# Designing a minibinder for ribosomal protein bL21m

Our target is the large ribosomal subunit protein bL21m, from Amniota.

Target sequence: MYVPKTSLSSPPWPEVVLPDPVEETRYHTEVVRKVNGMISAGQYGRLFAVVHFAGHQWKVTSEDLILIENELDIQCGDRIRLEKVLLVGAHDFTLLGKPLLSKDLVQVEATVIEKTESWPKVNMKFRKRKNFKKKHINVNPQTILRINSIEIAPRLL

Starting minibinder: DDYDYAREQLQYVADFMEEYDDDDDYREATFNFYVGGNGIIMLFGSANARLLRAAIPVAADRIAEAMRSGEDRYISMRFRAKRR

Modelled complex:
């Protein structure tokens, strides 16, 4: 018997029910089948993904623009695949990797829109200027990507 | 740290859910997580971003515990907000 609704449990969350191993296997099969069915039938609306790219994580959906403050070895107009996907989700379901999702399960495509530079920064109104004979103007390369599409395959196991 | 990982990812989910929510006033939600070998599958019932955010600490702890076990785990949680 398990009922920990004691005085220590004031939080708004419920008790956890642990199914037996046979029921757990059946629940797994049902969940996987349901989500695969939703994916196969296209019964999901807008998708989002969290990708790891250029040292950062980006929560994106289709048509988003992301600003990468690195110079990348890619050219404007290139279509690239963001291969490191941590998470993909819709309104009713989410798939989370441990830590990455299989490349066969999700594909995020982006296009390089623009390569620019950050706004110049000048940081020196303080230093005694007698011997400061050059300004430090820091300009970081920037790359703008447009997320073209997020696709998910019904291949959950 | 599995807890921090799960918590961070659940925050992304809540952020997305908030953009997608139709402002239904749910008082109780069901969160179903399957933690398996190739990832974590989450199914939501009668949920919105507010309820998910309130559930994140408990959900992340349970997910992290399941990840550490090395076994497949099914987690079902029913959550009701005490205050609005």
């Amino acid at each position: 018997m398990y009922v920990p609704k004691t005085s220590l449990s004031s939080p708004p969350w419920p008790e956890v029910v642990l199914p037996d191993p046979v029921e757990e296997t059946r629940y797994h099969t049902e969940v996987v089948r349901k989500v695969n069915g939703m994916i196969s039938a296209g019964q999901y609306g807008r998708l989002f993904a969290v990708v790891h790219f250029a040292g950062h994580q980006w929560k994106v959906t289709s048509e988003d623009l992301i600003l990468i403050e690195n110079e990348l070895d890619i050219q404007c107009g290139d279509r690239i695949r963001l291969e490191k996907v941590l998470l993909v989700g819709a309104h009713d379901f989410t798939l989370l990797g441990k830590p990455l999702l299989s490349k066969d399960l999700v594909q995020v495509e982006a296009t390089v829109i623009e390569k620019t530079e950050s706004w110049p920064k000048v940081n020196m109104k303080f230093r005694k200027r007698k011997n400061f004979k050059k300004k430090h103007i820091n300009v970081n390369p920037q790359t703008i990507l447009r997320i073209n599409s997020i696709e998910i395959a019904p291949r959950l196991l | 740290d599995d807890y921090d990982y799960a918590r961070e990812q659940l925050q992304y989910v809540a952020d997305f859910m908030e953009e997608y929510d139709d402002d239904d006033d749910y008082r109780e939600a069901t969160f179903n997580f399957y933690v398996g070998g190739n990832g974590i599958i989450m199914l939501f019932g009668s949920a919105n971003a507010r309820l998910l955010r309130a559930a994140i600490p408990v959900a992340a702890d349970r997910i992290a515990e399941a990840m550490r076990s090395g076994e497949d785990r099914y987690i079902s949680m029913r959550f009701r907000a005490k205050r609005r």

Every structure and binding effect here is a computed estimate that only an experiment could confirm.

## I40F and R78H

In our first candidate, the I40F and R78H variant, the binder's predicted hold on the target is weaker. Look at binder strand 2, where Ile40 packs against the target's Leu96 and pairs with it backbone to backbone. Phe40 lies against the target's Leu95 and Leu156 instead. The binder's Ile41 takes over Leu96, giving up Val35 and Leu95, so the bulky ring may be pushing the strand out of register. Position 78, on strand 3, only grazes the target either way. We keep the starting design as the running best.

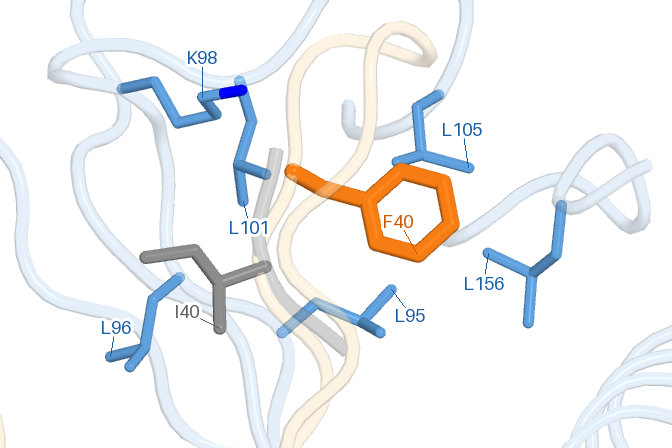
I40F near target Leu95, Leu96 and Leu156, with the old binder laid onto the new pose: old side chain gray, new one orange, target residues blue. Dashes in these pictures mark polar contacts in a single prediction; the discussion ignores those that don't recur across predictions.

## E8R and R62A

The model suggests that E8R with R62A leaves affinity about where it was. Glu8, on binder helix 1, just brushes the target's Gln57, and Arg62, on helix 2, brushes its Val16. Neither replacement makes steady contact, as we might expect at the rim of an interface. A new salt bridge from binder Arg78 to target Glu15 brings no clear benefit, and we keep neither mutation.

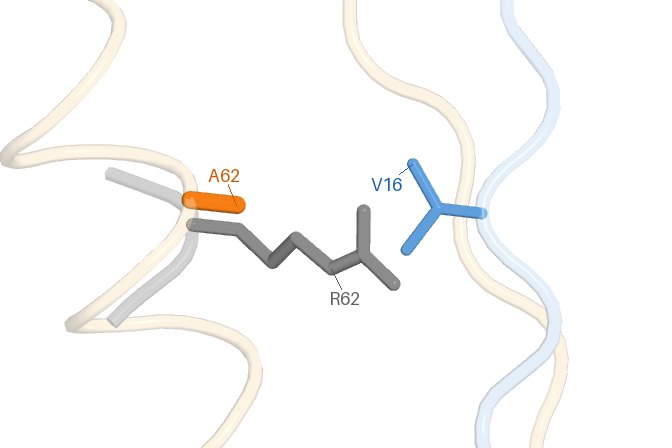
R62A beside the target's Val16.

## Y12S and I40L

Predicted binding after Y12S and I40L is far worse than that of the running best. Tyr12, on binder helix 1, packs against the target's Val50 and Lys59 and hydrogen-bonds to Gln57. Little serine retains only Lys59. The binder's Leu40 preserves both the backbone bond and the packing with target Leu96, so the missing aromatic ring is the likelier cause, though we cannot separate the two mutations.

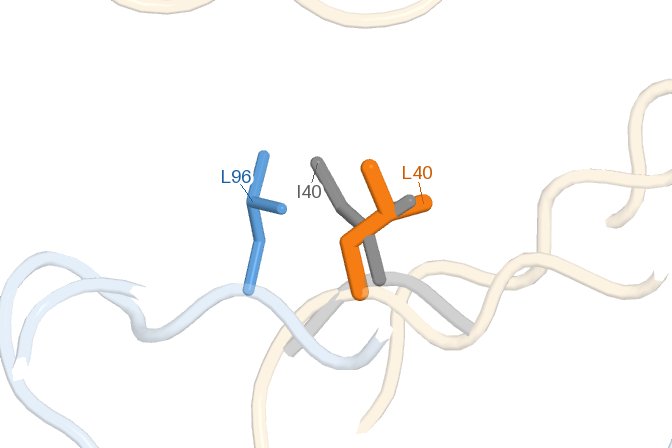
I40L beside the target's Leu96.

## V35T and L43R

Together, V35T and L43R are predicted to weaken binding sharply, and the model cannot place the binder reliably. The binder's Val35, on strand 1, hardly reaches target Lys98. Its Leu43, on strand 2, rests against Lys34 and Val35 of a target helix. Arginine would bring a positive charge beside a lysine and a greasy valine, which is a plausible source of trouble.

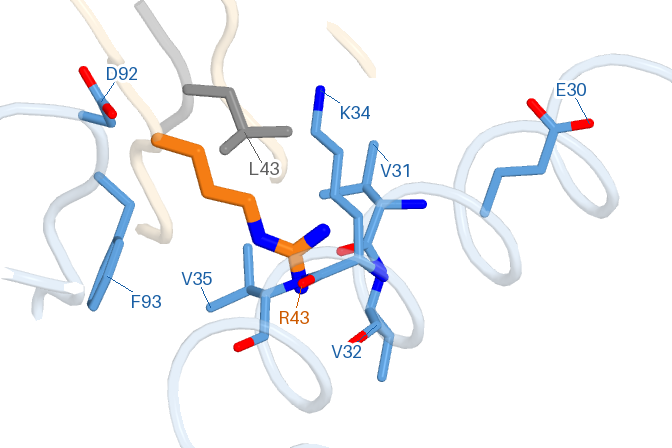
L43R laid onto the earlier design's pose, near target Val31, Lys34 and Val35.

## Y20S and V58A

In the Y20S and V58A variant, the computed hold on the target is essentially unchanged. Serine gives up the packing between Tyr20, on binder helix 1, and target His91. On helix 2, Val58 has no steady partner, and alanine only skims the target's Pro14. So this tyrosine contact looks dispensable here, but the running best stays.

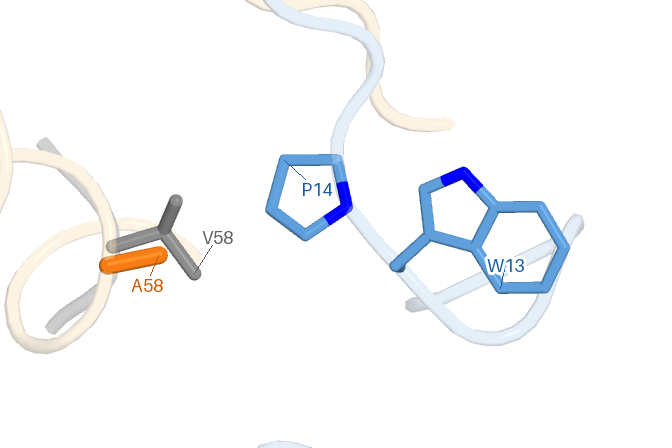
V58A near the target's Trp13 and Pro14.

## I40V and I41N

The model suggests that I40V with I41N leaves affinity far lower than before, with no dependable bound structure. Both sit on binder strand 2. Valine is a modest trim of Ile40, which lies against target Leu96. Ile41, however, nestles among the target's Val31, Val35, Leu95 and Leu156. Asparagine's amide would find few hydrogen-bond partners among those side chains, making it the stronger suspect.

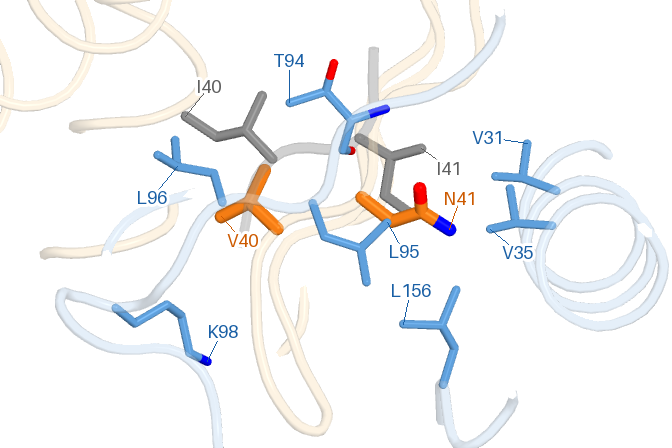
I41N and I40V near target Val31, Val35, Leu95, Leu96 and Leu156.

## M42P and F44D

After M42P and F44D, modelled binding is far worse than that of the running best, and no reliable pose emerges. These residues help zip binder strand 2 onto the target. Met42 pairs with the backbone of target Thr94 and packs on Thr94 and Leu96. The binder's Phe44 pairs with target Asp92 and covers Asp92, Phe93 and Thr94. Proline has no backbone NH to donate, and aspartate would put like charges together, so either could undo the pairing.

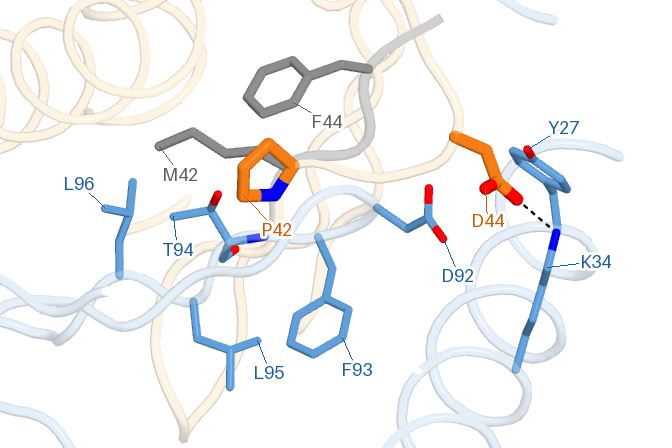
M42P and F44D along the target stretch from Asp92 to Leu96.

## R73L and F79Y

R73L with F79Y weakens predicted binding. On binder strand 3, leucine loses Arg73's glancing contact with target Glu24, while Tyr79 packs on target Pro14 just as phenylalanine does. The larger change is on strand 2, where binder Ile41 replaces Ile40 as the partner of target Leu96. That slip may be costly, but the local contacts do not tell us why it happens.

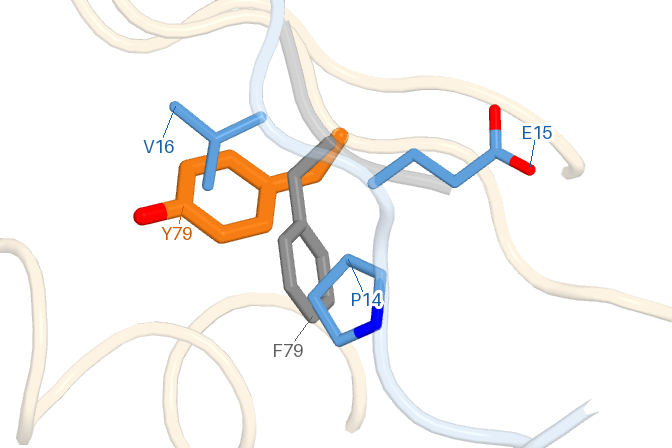
F79Y near target Pro14, Glu15 and Val16, with the old binder laid onto the new pose.

## Q11E and G36S

In the Q11E and G36S variant, the binder's expected hold is weaker. Position 11, on helix 1, has no steady target contact either way, and Ser36, on strand 1, keeps glycine's backbone hydrogen bond to target Lys98. Elsewhere, binder Tyr5 comes off target Leu96, and binder Gln9 off Leu87. The contacts at the mutated positions offer no explanation.

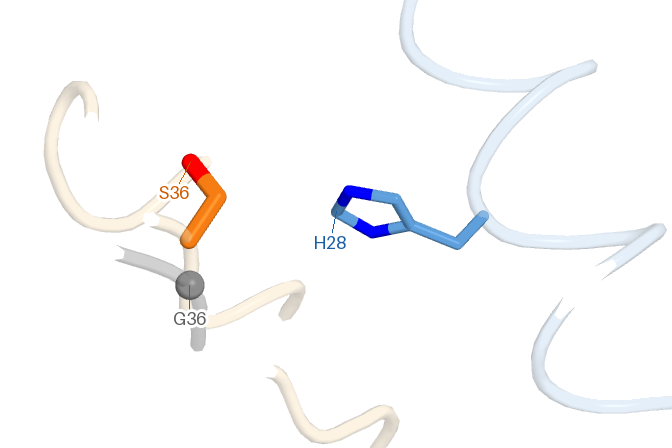
G36S near the target's His28.

## L43A and F79Y

The model suggests that L43A with F79Y leaves affinity lower than before. Where binder Leu43 packs on the target's Lys34 and Val35, alanine only grazes the surrounding surface. The binder's Tyr79 keeps target Pro14 and adds Val16. Lost packing at position 43 is a reasonable explanation, but F79Y has now appeared in two candidates with weaker predicted binding, so it may contribute.

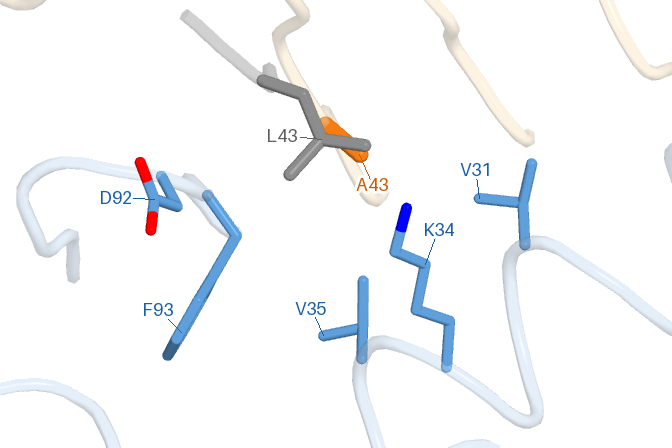
L43A near target Val31, Lys34, Val35, Asp92 and Phe93.

## F16M and I41S

Computed binding after F16M and I41S is far worse than that of the running best, and the binder's placement becomes uncertain. Phe16, on binder helix 1, lies against the target's Phe48 and Ala90, and methionine would swap its flat ring for a flexible chain. Serine at binder position 41, like asparagine earlier, offers a polar group to a hydrophobic patch. That repetition points toward position 41, without clearing F16M.

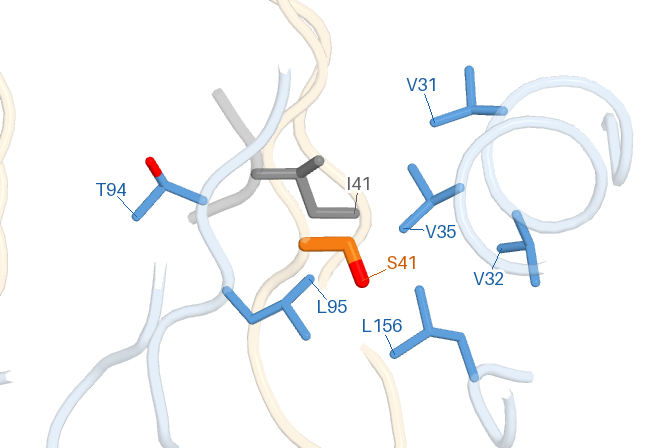
I41S near target Val31, Val35, Leu95 and Leu156.

## G45Q and Y74F

G45Q with Y74F improves predicted binding. On binder strand 2, Gly45 has no steady contact, and glutamine just reaches target Lys34. On strand 3, Phe74 keeps tyrosine's packing against the target's Glu24, Tyr27 and Val31, although a backbone hydrogen bond to Glu24 disappears. Binder Val13 also gains contact with target Phe48. Perhaps a plain hydrophobic ring suits this helix face, but neither mutation can take sole credit. We carry both forward as the new running best.

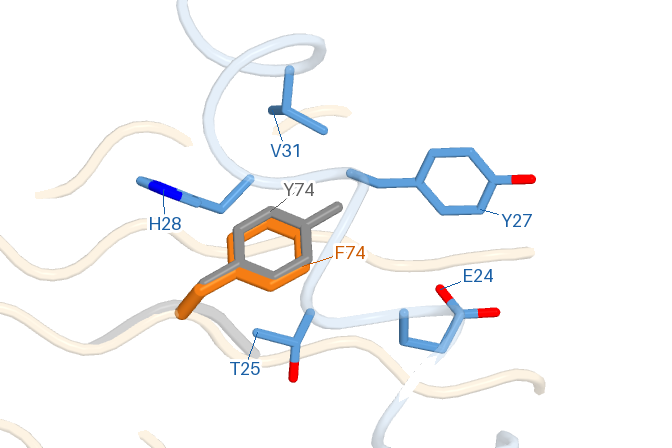
Y74F near target Glu24, Tyr27 and Val31, with the old binder laid onto the new pose.

## Y5H and Y12A

In the Y5H and Y12A variant, the predicted hold on the target is weaker. Both tyrosines belong to binder helix 1. Tyr5 packs on the target's Leu96 and Pro99 and hydrogen-bonds to the backbone of Gly97 and Pro99. Histidine keeps only the Gly97 bond and the Pro99 packing. Binder Ala12 loses the bond to target Gln57 and scarcely reaches Val50 or Lys59. As with serine, shrinking position 12 seems to leave that surface poorly covered.

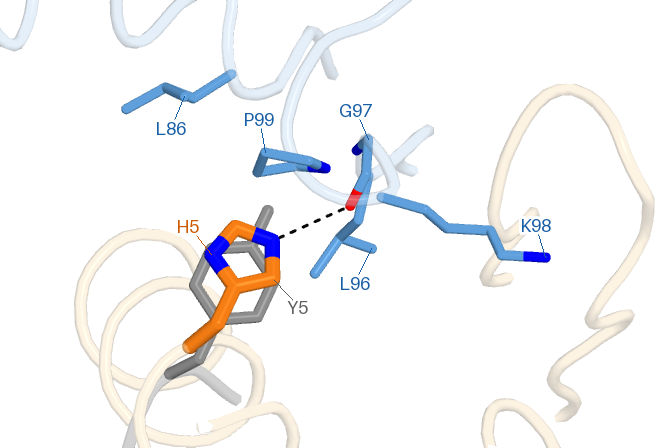
Y5H near target Leu96, Gly97 and Pro99.

## Q9W and A54W

The model suggests that Q9W with A54W leaves affinity far lower, and it settles on no trustworthy pose. Gln9, on binder helix 1, already packs against target Leu96, so tryptophan may simply not fit. Ala54, on helix 2, has no steady target contact, but such a large replacement could disturb the binder's own fold.

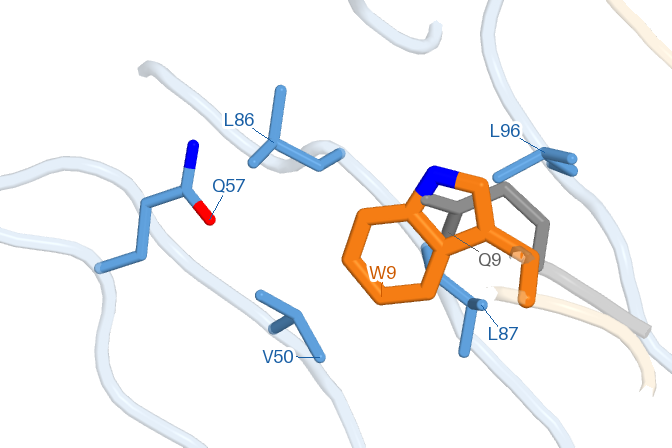
Q9W near target Gln57, Leu87 and Leu96.

## V35E and F44H

Predicted binding after V35E and F44H is worse than that of the running best. Yet binder Glu35 forms a salt bridge with target Lys98, which valine hardly touches. Binder His44 keeps the backbone pairing with target Asp92 and adds hydrogen bonds to His91, Phe93 and Thr94. Against that, it no longer packs on Thr94, and binder Gly36 loses its bond to Lys98. Polar groups must shed water to bind, and these new bonds may not repay that cost.

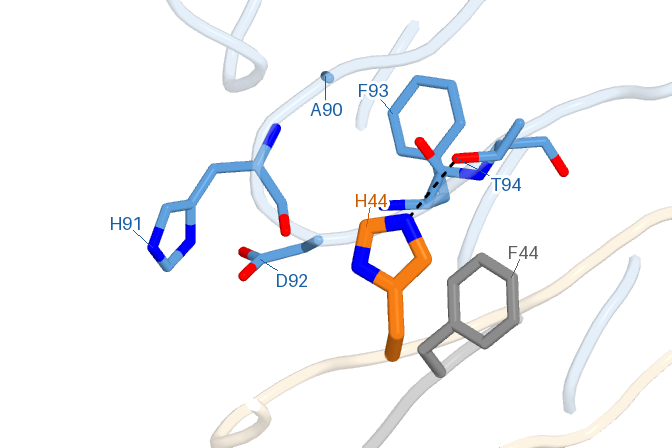
F44H beside target His91, Asp92, Phe93 and Thr94.

## I41V and V58E

I41V with V58E improves computed binding. The binder's Val41 keeps the packing on target Val35 and Leu95 and lets go of Leu156. Unlike asparagine or serine, valine remains hydrophobic and branched, well suited to a strand. On helix 2, Glu58 loses valine's faint contact with target Val16. Meanwhile, binder Ile40 gains packing on target Lys98, Leu43 on Lys34, and Asp21 on His91. The strand may be seating more snugly, though we cannot say which mutation is responsible. Both join the running best.

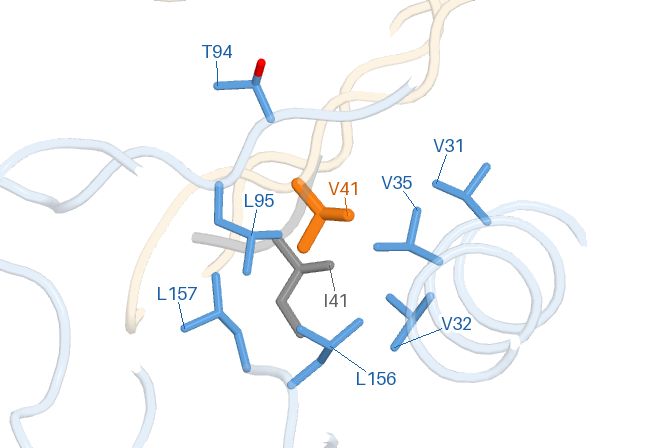
I41V near target Val35, Leu95 and Leu156.

## M17L and N38D

In the M17L and N38D variant, the modelled hold is weaker. Leu17, on binder helix 1, packs on target His91 as methionine does. In a binder loop, Asn38 packs on the target's last residue, Leu157, while aspartate only skims that region. Binder Asp15, Tyr20 and Asp21 also lose their contacts with target Lys59, Arg46 and His91, respectively. The added charge may be unwelcome beside the leucine, but that is only an inference.

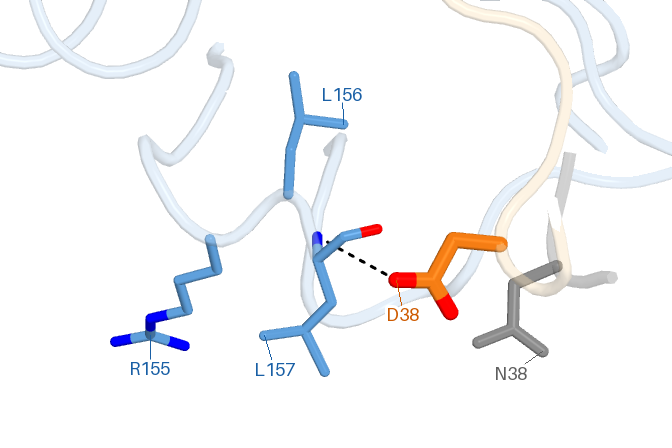
N38D near target Arg155, Leu156 and Leu157.

## G36D and L43M

The model suggests that G36D with L43M leaves affinity far lower than before, with no convincing docked arrangement. Binder Gly36 makes a backbone hydrogen bond to target Lys98, and there may be little room for a side chain there. Binder Leu43 now packs on the target's Val31, Lys34, Val35 and Met38, a fit that flexible methionine may not reproduce. Either mutation could be responsible.

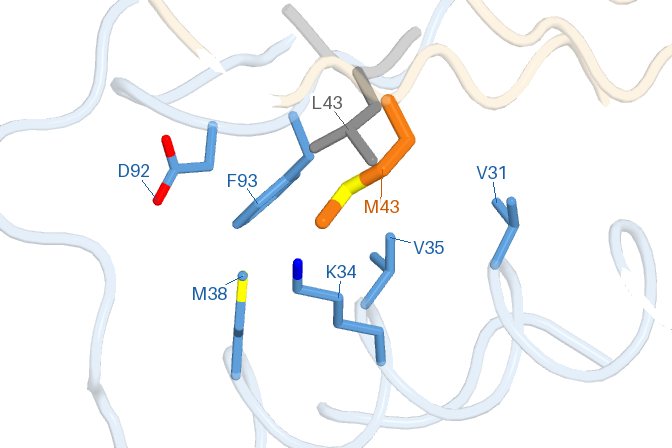
L43M near target Val31, Lys34, Val35 and Met38.

## What this target wants from a binder

The best design overall carries I41V, G45Q, V58E and Y74F, and it is predicted to bind far better than the starting design, with a confidently modelled interface.

Final sequence: DDYDYAREQLQYVADFMEEYDDDDDYREATFNFYVGGNGIVMLFQSANARLLRAAIPEAADRIAEAMRSGEDRFISMRFRAKRR

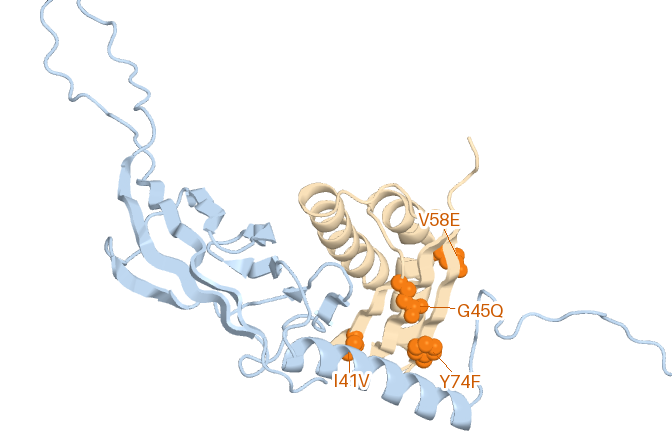
The whole final complex, with the target pale blue, the binder pale orange and side chains that differ from the start as orange spheres.

The predictions favor a binder strand whose positions 40, 42 and 44 pair with the backbone of target Leu96, Thr94 and Asp92, using isoleucine, methionine and phenylalanine to add hydrophobic packing. Between them, they favor a compact hydrophobic residue such as valine at 41, and leucine at 43, against the target helix bearing Val35.

On binder helix 1, they favor aromatic rings: Tyr5 at target Pro99, Tyr12 at Val50, Gln57 and Lys59, and Phe16 at Phe48. They also favor glycine at binder position 36 and phenylalanine at 74, the latter against target Tyr27 and Val31. The binder's rim positions 8, 20, 58 and 62 look more forgiving.

Every candidate changes two residues, so these single-position preferences remain inferences. With that caution, the predictions favor avoiding proline in the paired strand, polar or charged side chains at binder positions 41, 43 and 44, small ones at 12, and extra bulk at 9, 36 and 40.